User: What chemical problem does this site on Microbulbifer nicotinamide-nucleotide amidohydrolase PncC pose?

Expert: It mixes nonpolar helix surface with loops bearing charges and exposed backbone. A binder has to cover the greasy parts while compensating any polar groups it strips of water. All structures and binding effects here are computed, not measured.

User: The target sequence is: MVDHGEITMLAQKLGEELGKRHWFATSAESCTGGAIAAAITTISGASNWFDGSIVSYADRIKHSVLGVDVKDLKQFGAVSEPVARQMACGVLAMMDANLSVAVSGIAGPNGGTEEKPVGTVWIAWAHAEGQEPVQIDARCFHFQGDRATVQAQAVVEAIKGMLAILDDHPV

The starting minibinder is: MIELMELIARFFQSVRGKKTSDGMEEVVKETKKEAEEVLKKIDDESLPVAIEKLKKALKIVDERIEEQRRREAQ

Folding the sequences together gives this model.
Amino acid sequence: MVDHGEITMLAQKLGEELGKRHWFATSAESCTGGAIAAAITTISGASNWFDGSIVSYADRIKHSVLGVDVKDLKQFGAVSEPVARQMACGVLAMMDANLSVAVSGIAGPNGGTEEKPVGTVWIAWAHAEGQEPVQIDARCFHFQGDRATVQAQAVVEAIKGMLAILDDHPV
Amino acid sequence: MIELMELIARFFQSVRGKKTSDGMEEVVKETKKEAEEVLKKIDDESLPVAIEKLKKALKIVDERIEEQRRREAQ
Repeated sequence: MVDHGEITMLAQKLGEELGKRHWFATSAESCTGGAIAAAITTISGASNWFDGSIVSYADRIKHSVLGVDVKDLKQFGAVSEPVARQMACGVLAMMDANLSVAVSGIAGPNGGTEEKPVGTVWIAWAHAEGQEPVQIDARCFHFQGDRATVQAQAVVEAIKGMLAILDDHPV
Repeated sequence: MIELMELIARFFQSVRGKKTSDGMEEVVKETKKEAEEVLKKIDDESLPVAIEKLKKALKIVDERIEEQRRREAQ
């Protein structure tokens, strides 16, 4: 069962911290299917810090909308550090945002391999200010549980990572 | 492609930091120069997508510059 209370609390905090800084956040979602955007849009006043997200489920969309290199999709697969980093950078640019998160993973019940079992999720975060280089970080998670539980855990960790970046940029 | 997406992200942020249409136009000019070098590195398969994204970004900022000029004319 998904703990909506925690997700709502994190989304509320995210909006408060973005609002203080006049920052906009966005997401590029694959395995979460739009669940990050859904969590964000339950918060009253979200339009003051969120414009939209890209659900880039198919590889073609990762390339055509977010600018993920086709060679990296072929070489590393969609669930990989290079692809997640490119998704985060791409959606940051496309949405003209200050902060982005990208999620690409294997929620199951099928699609896992020995090297990337079900529950493997790459999450990347990007942020930019002015003319400074875009900063991008990525982490690989190995979540337990069924498809819905993997997706919910990915939403939680995606929002937590955005909050951690905001903590490094005090008002 | 990542270099182009990074350039576009910086482009939008740099434009936001400008208070005059002349300042915004300087950012556009610099971005076009940088984009020429980035596009040279992009393979033939990705190049149409890269050009499309750059064109859209430039159009968005051109519209912001035109709006800024109207405000300056008051």

What is the verdict on leucine in place of the binder's Met5 and valine in place of Lys53?

Expert: Neutral; predicted binding is flat, so the starting design remains the incumbent, the best so far. Leu5, in the first helix, keeps the target's Cys89 and Gly90 but loses Met94. Val53, in the third, keeps Met94 but cannot make lysine's hydrogen bonds to the Ser64 and Val65 backbone. A new salt bridge from binder Glu45 to target Lys74 may compensate.

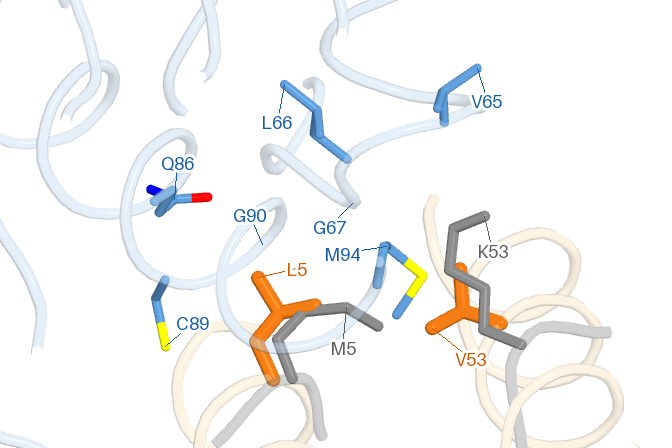
Leu5 and Val53 near target Val65, Cys89 and Met94, with old side chains gray, new ones orange and target residues blue. Throughout, dashed lines are the polar contacts of just the one model drawn; the discussion ignores those that don't recur across predictions.

User: Do tyrosine in place of Gln13 and asparagine in place of Arg16 hold the target more firmly?

Expert: No, far less firmly in the prediction, with no reliable pose. In the incumbent, Gln13 hydrogen-bonds to the backbone of target Ala97, and Arg16 forms a salt bridge with target Asp96. Short, neutral asparagine cannot replace that bridge, though either mutation could be responsible.

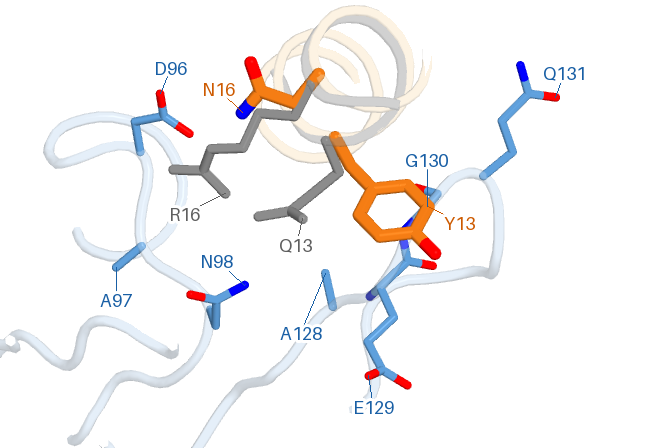
Tyr13 and Asn16, laid onto the earlier pose, near target Asp96, Ala97 and Gly130.

User: What happens with phenylalanine in place of Ile2 and glutamate in place of Lys55?

Expert: Binding likely goes up, and this variant becomes the incumbent. Phe2 keeps isoleucine's contacts with target Gln86 and Cys89 and also reaches Ile136, plausibly burying more nonpolar surface. Position 55 makes no lasting contact either way, but its contribution cannot be separated out.

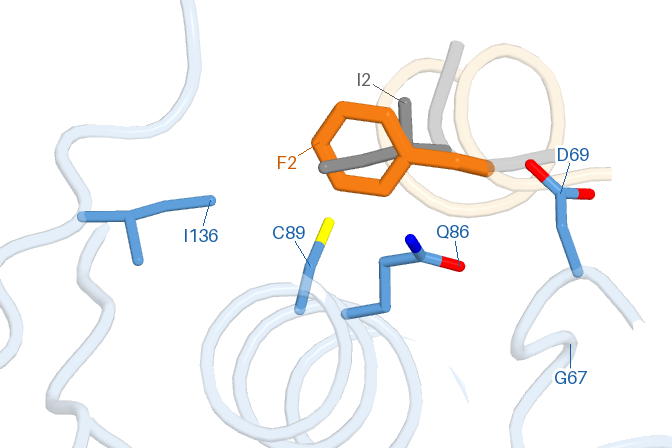
Phe2 near target Gln86, Cys89 and Ile136.

User: What happens to affinity with tyrosine in place of Ile8 and phenylalanine in place of Arg10?

Expert: Predicted affinity falls sharply, and the binder finds no convincing position. Ile8 rests on target Ala93, where a ring may not fit. Arg10 lies along target Glu132 and Pro133, and phenylalanine removes a positive charge beside that acid.

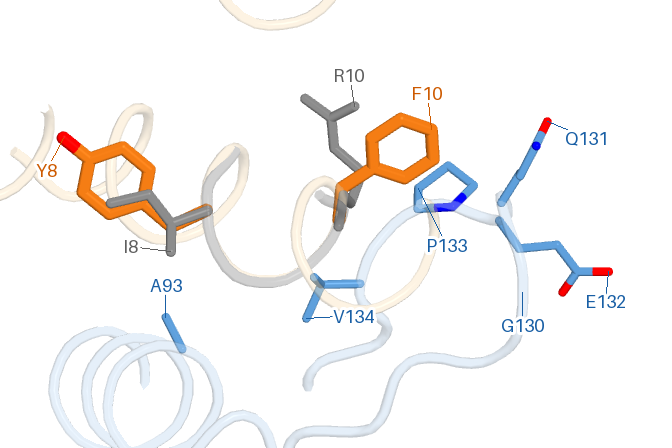
Tyr8 and Phe10 near target Ala93, Glu132 and Pro133.

User: Consider tyrosine in place of Met5, tryptophan in place of Glu6, and asparagine in place of both Arg10 and Arg64. Does that raise, lower or preserve binding?

Expert: It greatly lowers predicted binding, leaving the pose uncertain. Large rings replace flexible Met5, which lies on target Leu66, Gly90 and Met94, and Glu6, which hydrogen-bonds to the Val134 backbone. Arg64's salt bridge to target Asp96 is also forfeited. No single cause can be isolated.

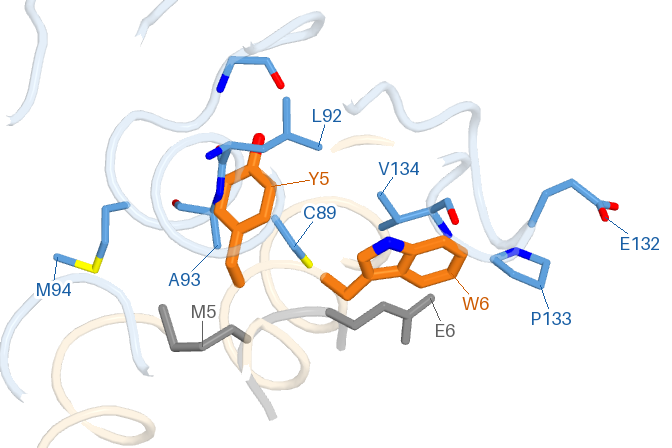
Tyr5 and Trp6, laid onto the earlier pose, near target Cys89, Met94 and Val134.

User: Do lysine in place of Arg10 and leucine in place of Gln13 hurt?

Expert: Yes, predicted binding suffers badly. Lys10 keeps the charge but only grazes the target around Glu132. Leu13 still touches target Ala128 but loses glutamine's hydrogen bonds to Ala97 and Asn98, which may leave those polar groups unsatisfied.

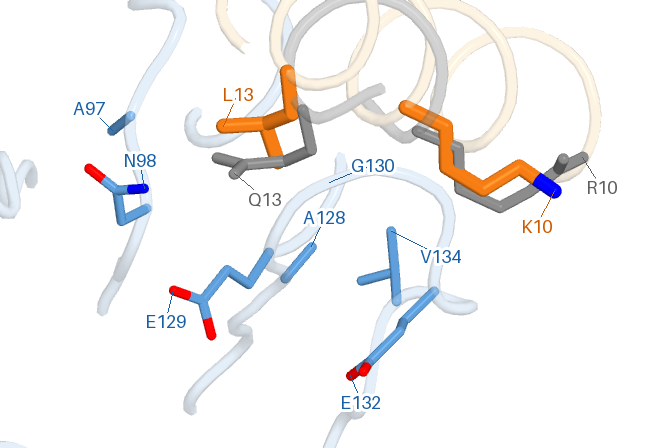
Lys10 and Leu13 near target Ala97, Asn98, Ala128 and Glu132.

User: How would you judge isoleucine in place of Phe2 and asparagine in place of Ser46?

Expert: Favourable; predicted binding goes up, and both mutations carry forward. Ser46, in the third helix, merely brushes target His63, whereas the longer Asn46 hydrogen-bonds to Asp69 and the Val70 backbone. Ile2 gives up target Ile136, so the new polar contacts are the likelier source of the gain, and the ring appears dispensable.

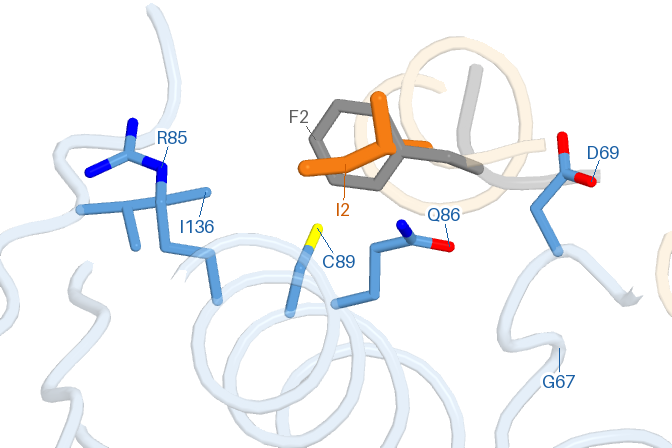
Ile2 near target Gln86, Cys89 and Ile136.

User: Is the grip firmer with tyrosine in place of Met5, arginine in place of Glu30, glutamate in place of Val38 and threonine in place of Val49?

Expert: No, it is predicted to be much weaker, with no dependable pose. Tyr5 may crowd target Gly90 and Met94, and Thr49 adds a hydroxyl where valine rests on His63 and Ser64. Positions 30 and 38, in the second helix, lack steady target contacts but could affect the fold.

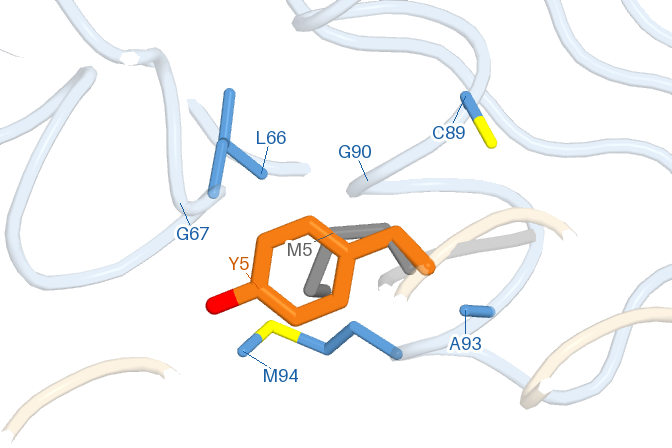
Tyr5 near target Cys89, Gly90 and Met94.

User: What about leucine in place of Met5 and aspartate in place of Ser14?

Expert: Binding likely stays put, and the incumbent stands. Leu5 keeps target Gly90 and trades Met94 for Gly67 and Cys89, suggesting again that a medium-sized aliphatic side chain suffices. Position 14 only skims target Gly130 with either residue.

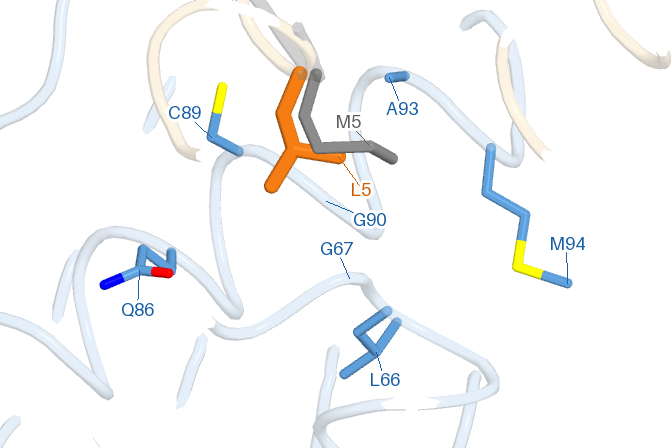
Leu5 near target Gly67, Cys89, Gly90 and Met94.

User: How does affinity respond to leucine in place of both Ala9 and Gln13?

Expert: Computed affinity drops steeply, and no trustworthy pose emerges. Ala9 sits against target Ala93, probably with little room to grow, and Leu13 again cannot hydrogen-bond to the Ala97 backbone.

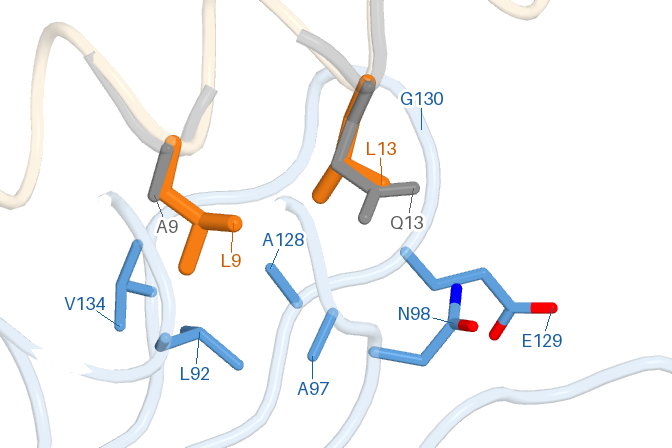
Leu9 and Leu13, laid onto the earlier pose, near target Leu92, Ala97 and Ala128.

User: Consider arginine in place of Gln13, serine in place of Gly17, leucine in place of Lys53 and glutamate in place of Lys59. Which way does binding move?

Expert: Up, by prediction, making this the incumbent. Arg13 exchanges the hydrogen bond to target Ala97 for bonds to the Gly130 and Glu132 backbone, a fitting job for a long donor. Leu53 loses lysine's hydrogen bonds but still covers nonpolar Val65 and Met94 on the target. Ser17 and Glu59 make no persistent contact, and the credit belongs to the set.

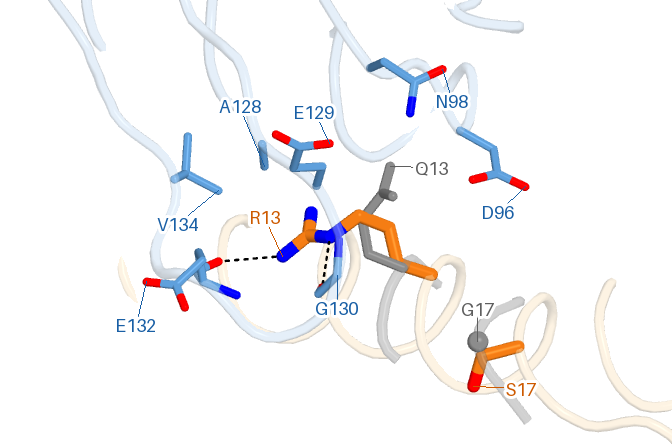
Arg13 and Ser17 near target Ala128, Glu129, Gly130 and Glu132.

User: Is binding harmed by aspartate in place of Glu6, proline in place of Ile8, glutamate in place of Leu53 and glutamine in place of Arg64?

Expert: Yes, severely in the prediction, which settles on no clear pose. Proline may disrupt the first helix where Ile8 meets target Ala93 and Met94. Glu53 brings charge to a greasy patch, Asp6 may fall short of target Val134, and Gln64 cannot form a salt bridge with Asp96.

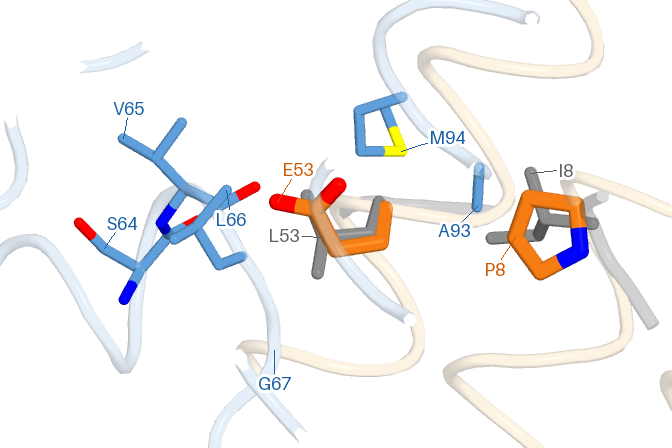
Pro8 and Glu53, laid onto the earlier pose, near target Val65, Ala93 and Met94.

User: What is your verdict on lysine in place of Asn46 and leucine in place of Lys56?

Expert: Very unfavourable; modelled binding goes far down. Lys46 forms a salt bridge with target Asp69 but loses asparagine's hydrogen bonds, including that to the Val70 backbone. Position 56 touches target Met94 either way. Asparagine's fit may matter more than charge pairing, though the contacts hardly explain so large a drop.

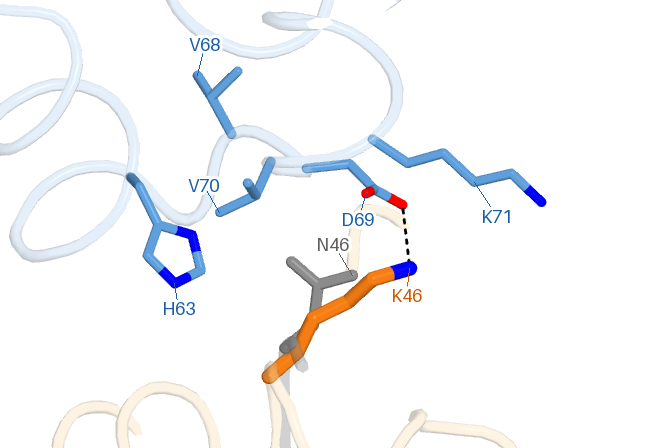
Lys46 near target His63, Asp69 and Val70.

User: Is the target held more firmly with tyrosine in place of both Met5 and Arg13, valine in place of Glu45 and lysine in place of Asn46?

Expert: No, much less firmly by prediction, and the placement is unreliable. The variant surrenders the hydrogen-bonding side chains of Arg13 and Asn46, along with the salt bridge from loop residue Glu45 to target Lys74. Tyr5 again accompanies a large loss, though never as the sole mutation.

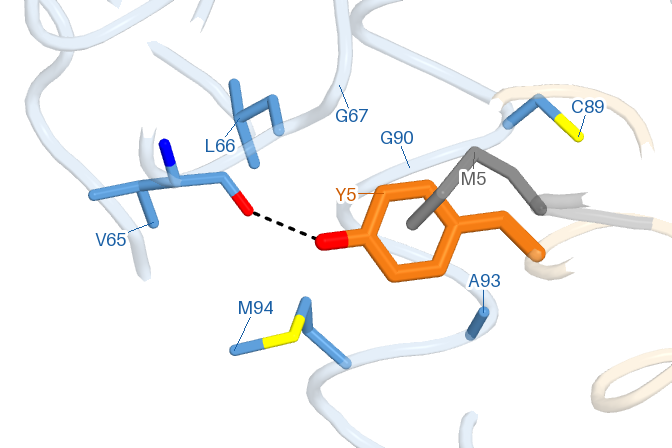
Tyr5 near target Gly67, Gly90 and Met94.

User: What happens with phenylalanine in place of Met1 and glutamine in place of Arg13?

Expert: Binding likely goes down, so the incumbent stays. At the binder's tip, Phe1 adds target Val68 to methionine's contacts with Gly67 and Asp69. Gln13 returns to the Ala97 backbone and loses the hydrogen bonds to Gly130 and Glu132. That points toward arginine being preferable, although Phe1 could share the blame.

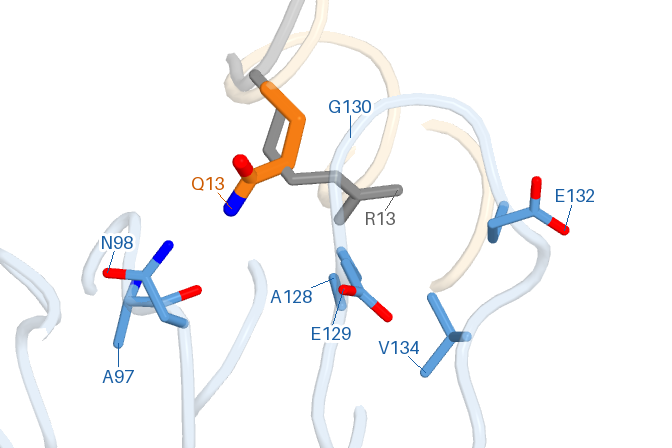
Gln13 near target Ala97, Ala128, Gly130 and Glu132.

User: Which design comes out best?

Expert: The one carrying Arg13, Ser17, Asn46, Leu53, Glu55 and Glu59, predicted to bind far better than the start through a confidently modelled interface: MIELMELIARFFRSVRSKKTSDGMEEVVKETKKEAEEVLKKIDDENLPVAIELLEKALEIVDERIEEQRRREAQ

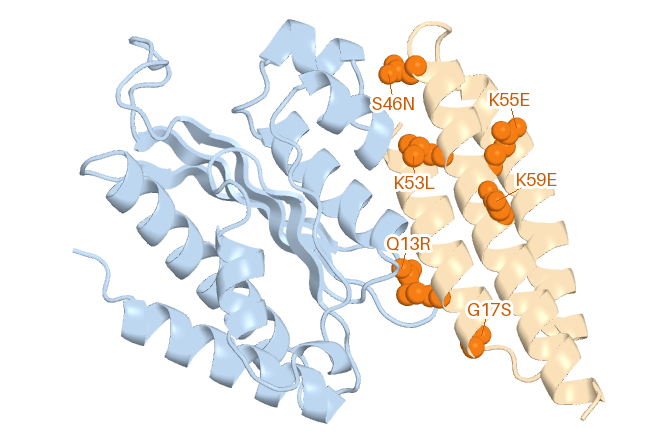
The whole final complex, with the target pale blue, the binder pale orange and side chains that differ from the start as orange spheres.

User: What does this target want from a binder?

Expert: The predictions favour modest nonpolar side chains over the target's Cys89, Gly90, Ala93, Met94 and Val65: isoleucine at binder positions 2 and 8, methionine or leucine at 5, alanine at 9 and leucine at 53. Around that patch they favour polar anchors: Arg13 for the Gly130 and Glu132 backbone, Asn46 for Asp69 and Val70, Arg16 and Arg64 for Asp96, and Glu45 for Lys74.

They disfavour bulky additions at 5, 8 and 9, proline within the first helix, leucine or tyrosine at 13, lysine at 46, and losing the arginines facing Asp96. Since every variant combines mutations, each of these preferences is an inference.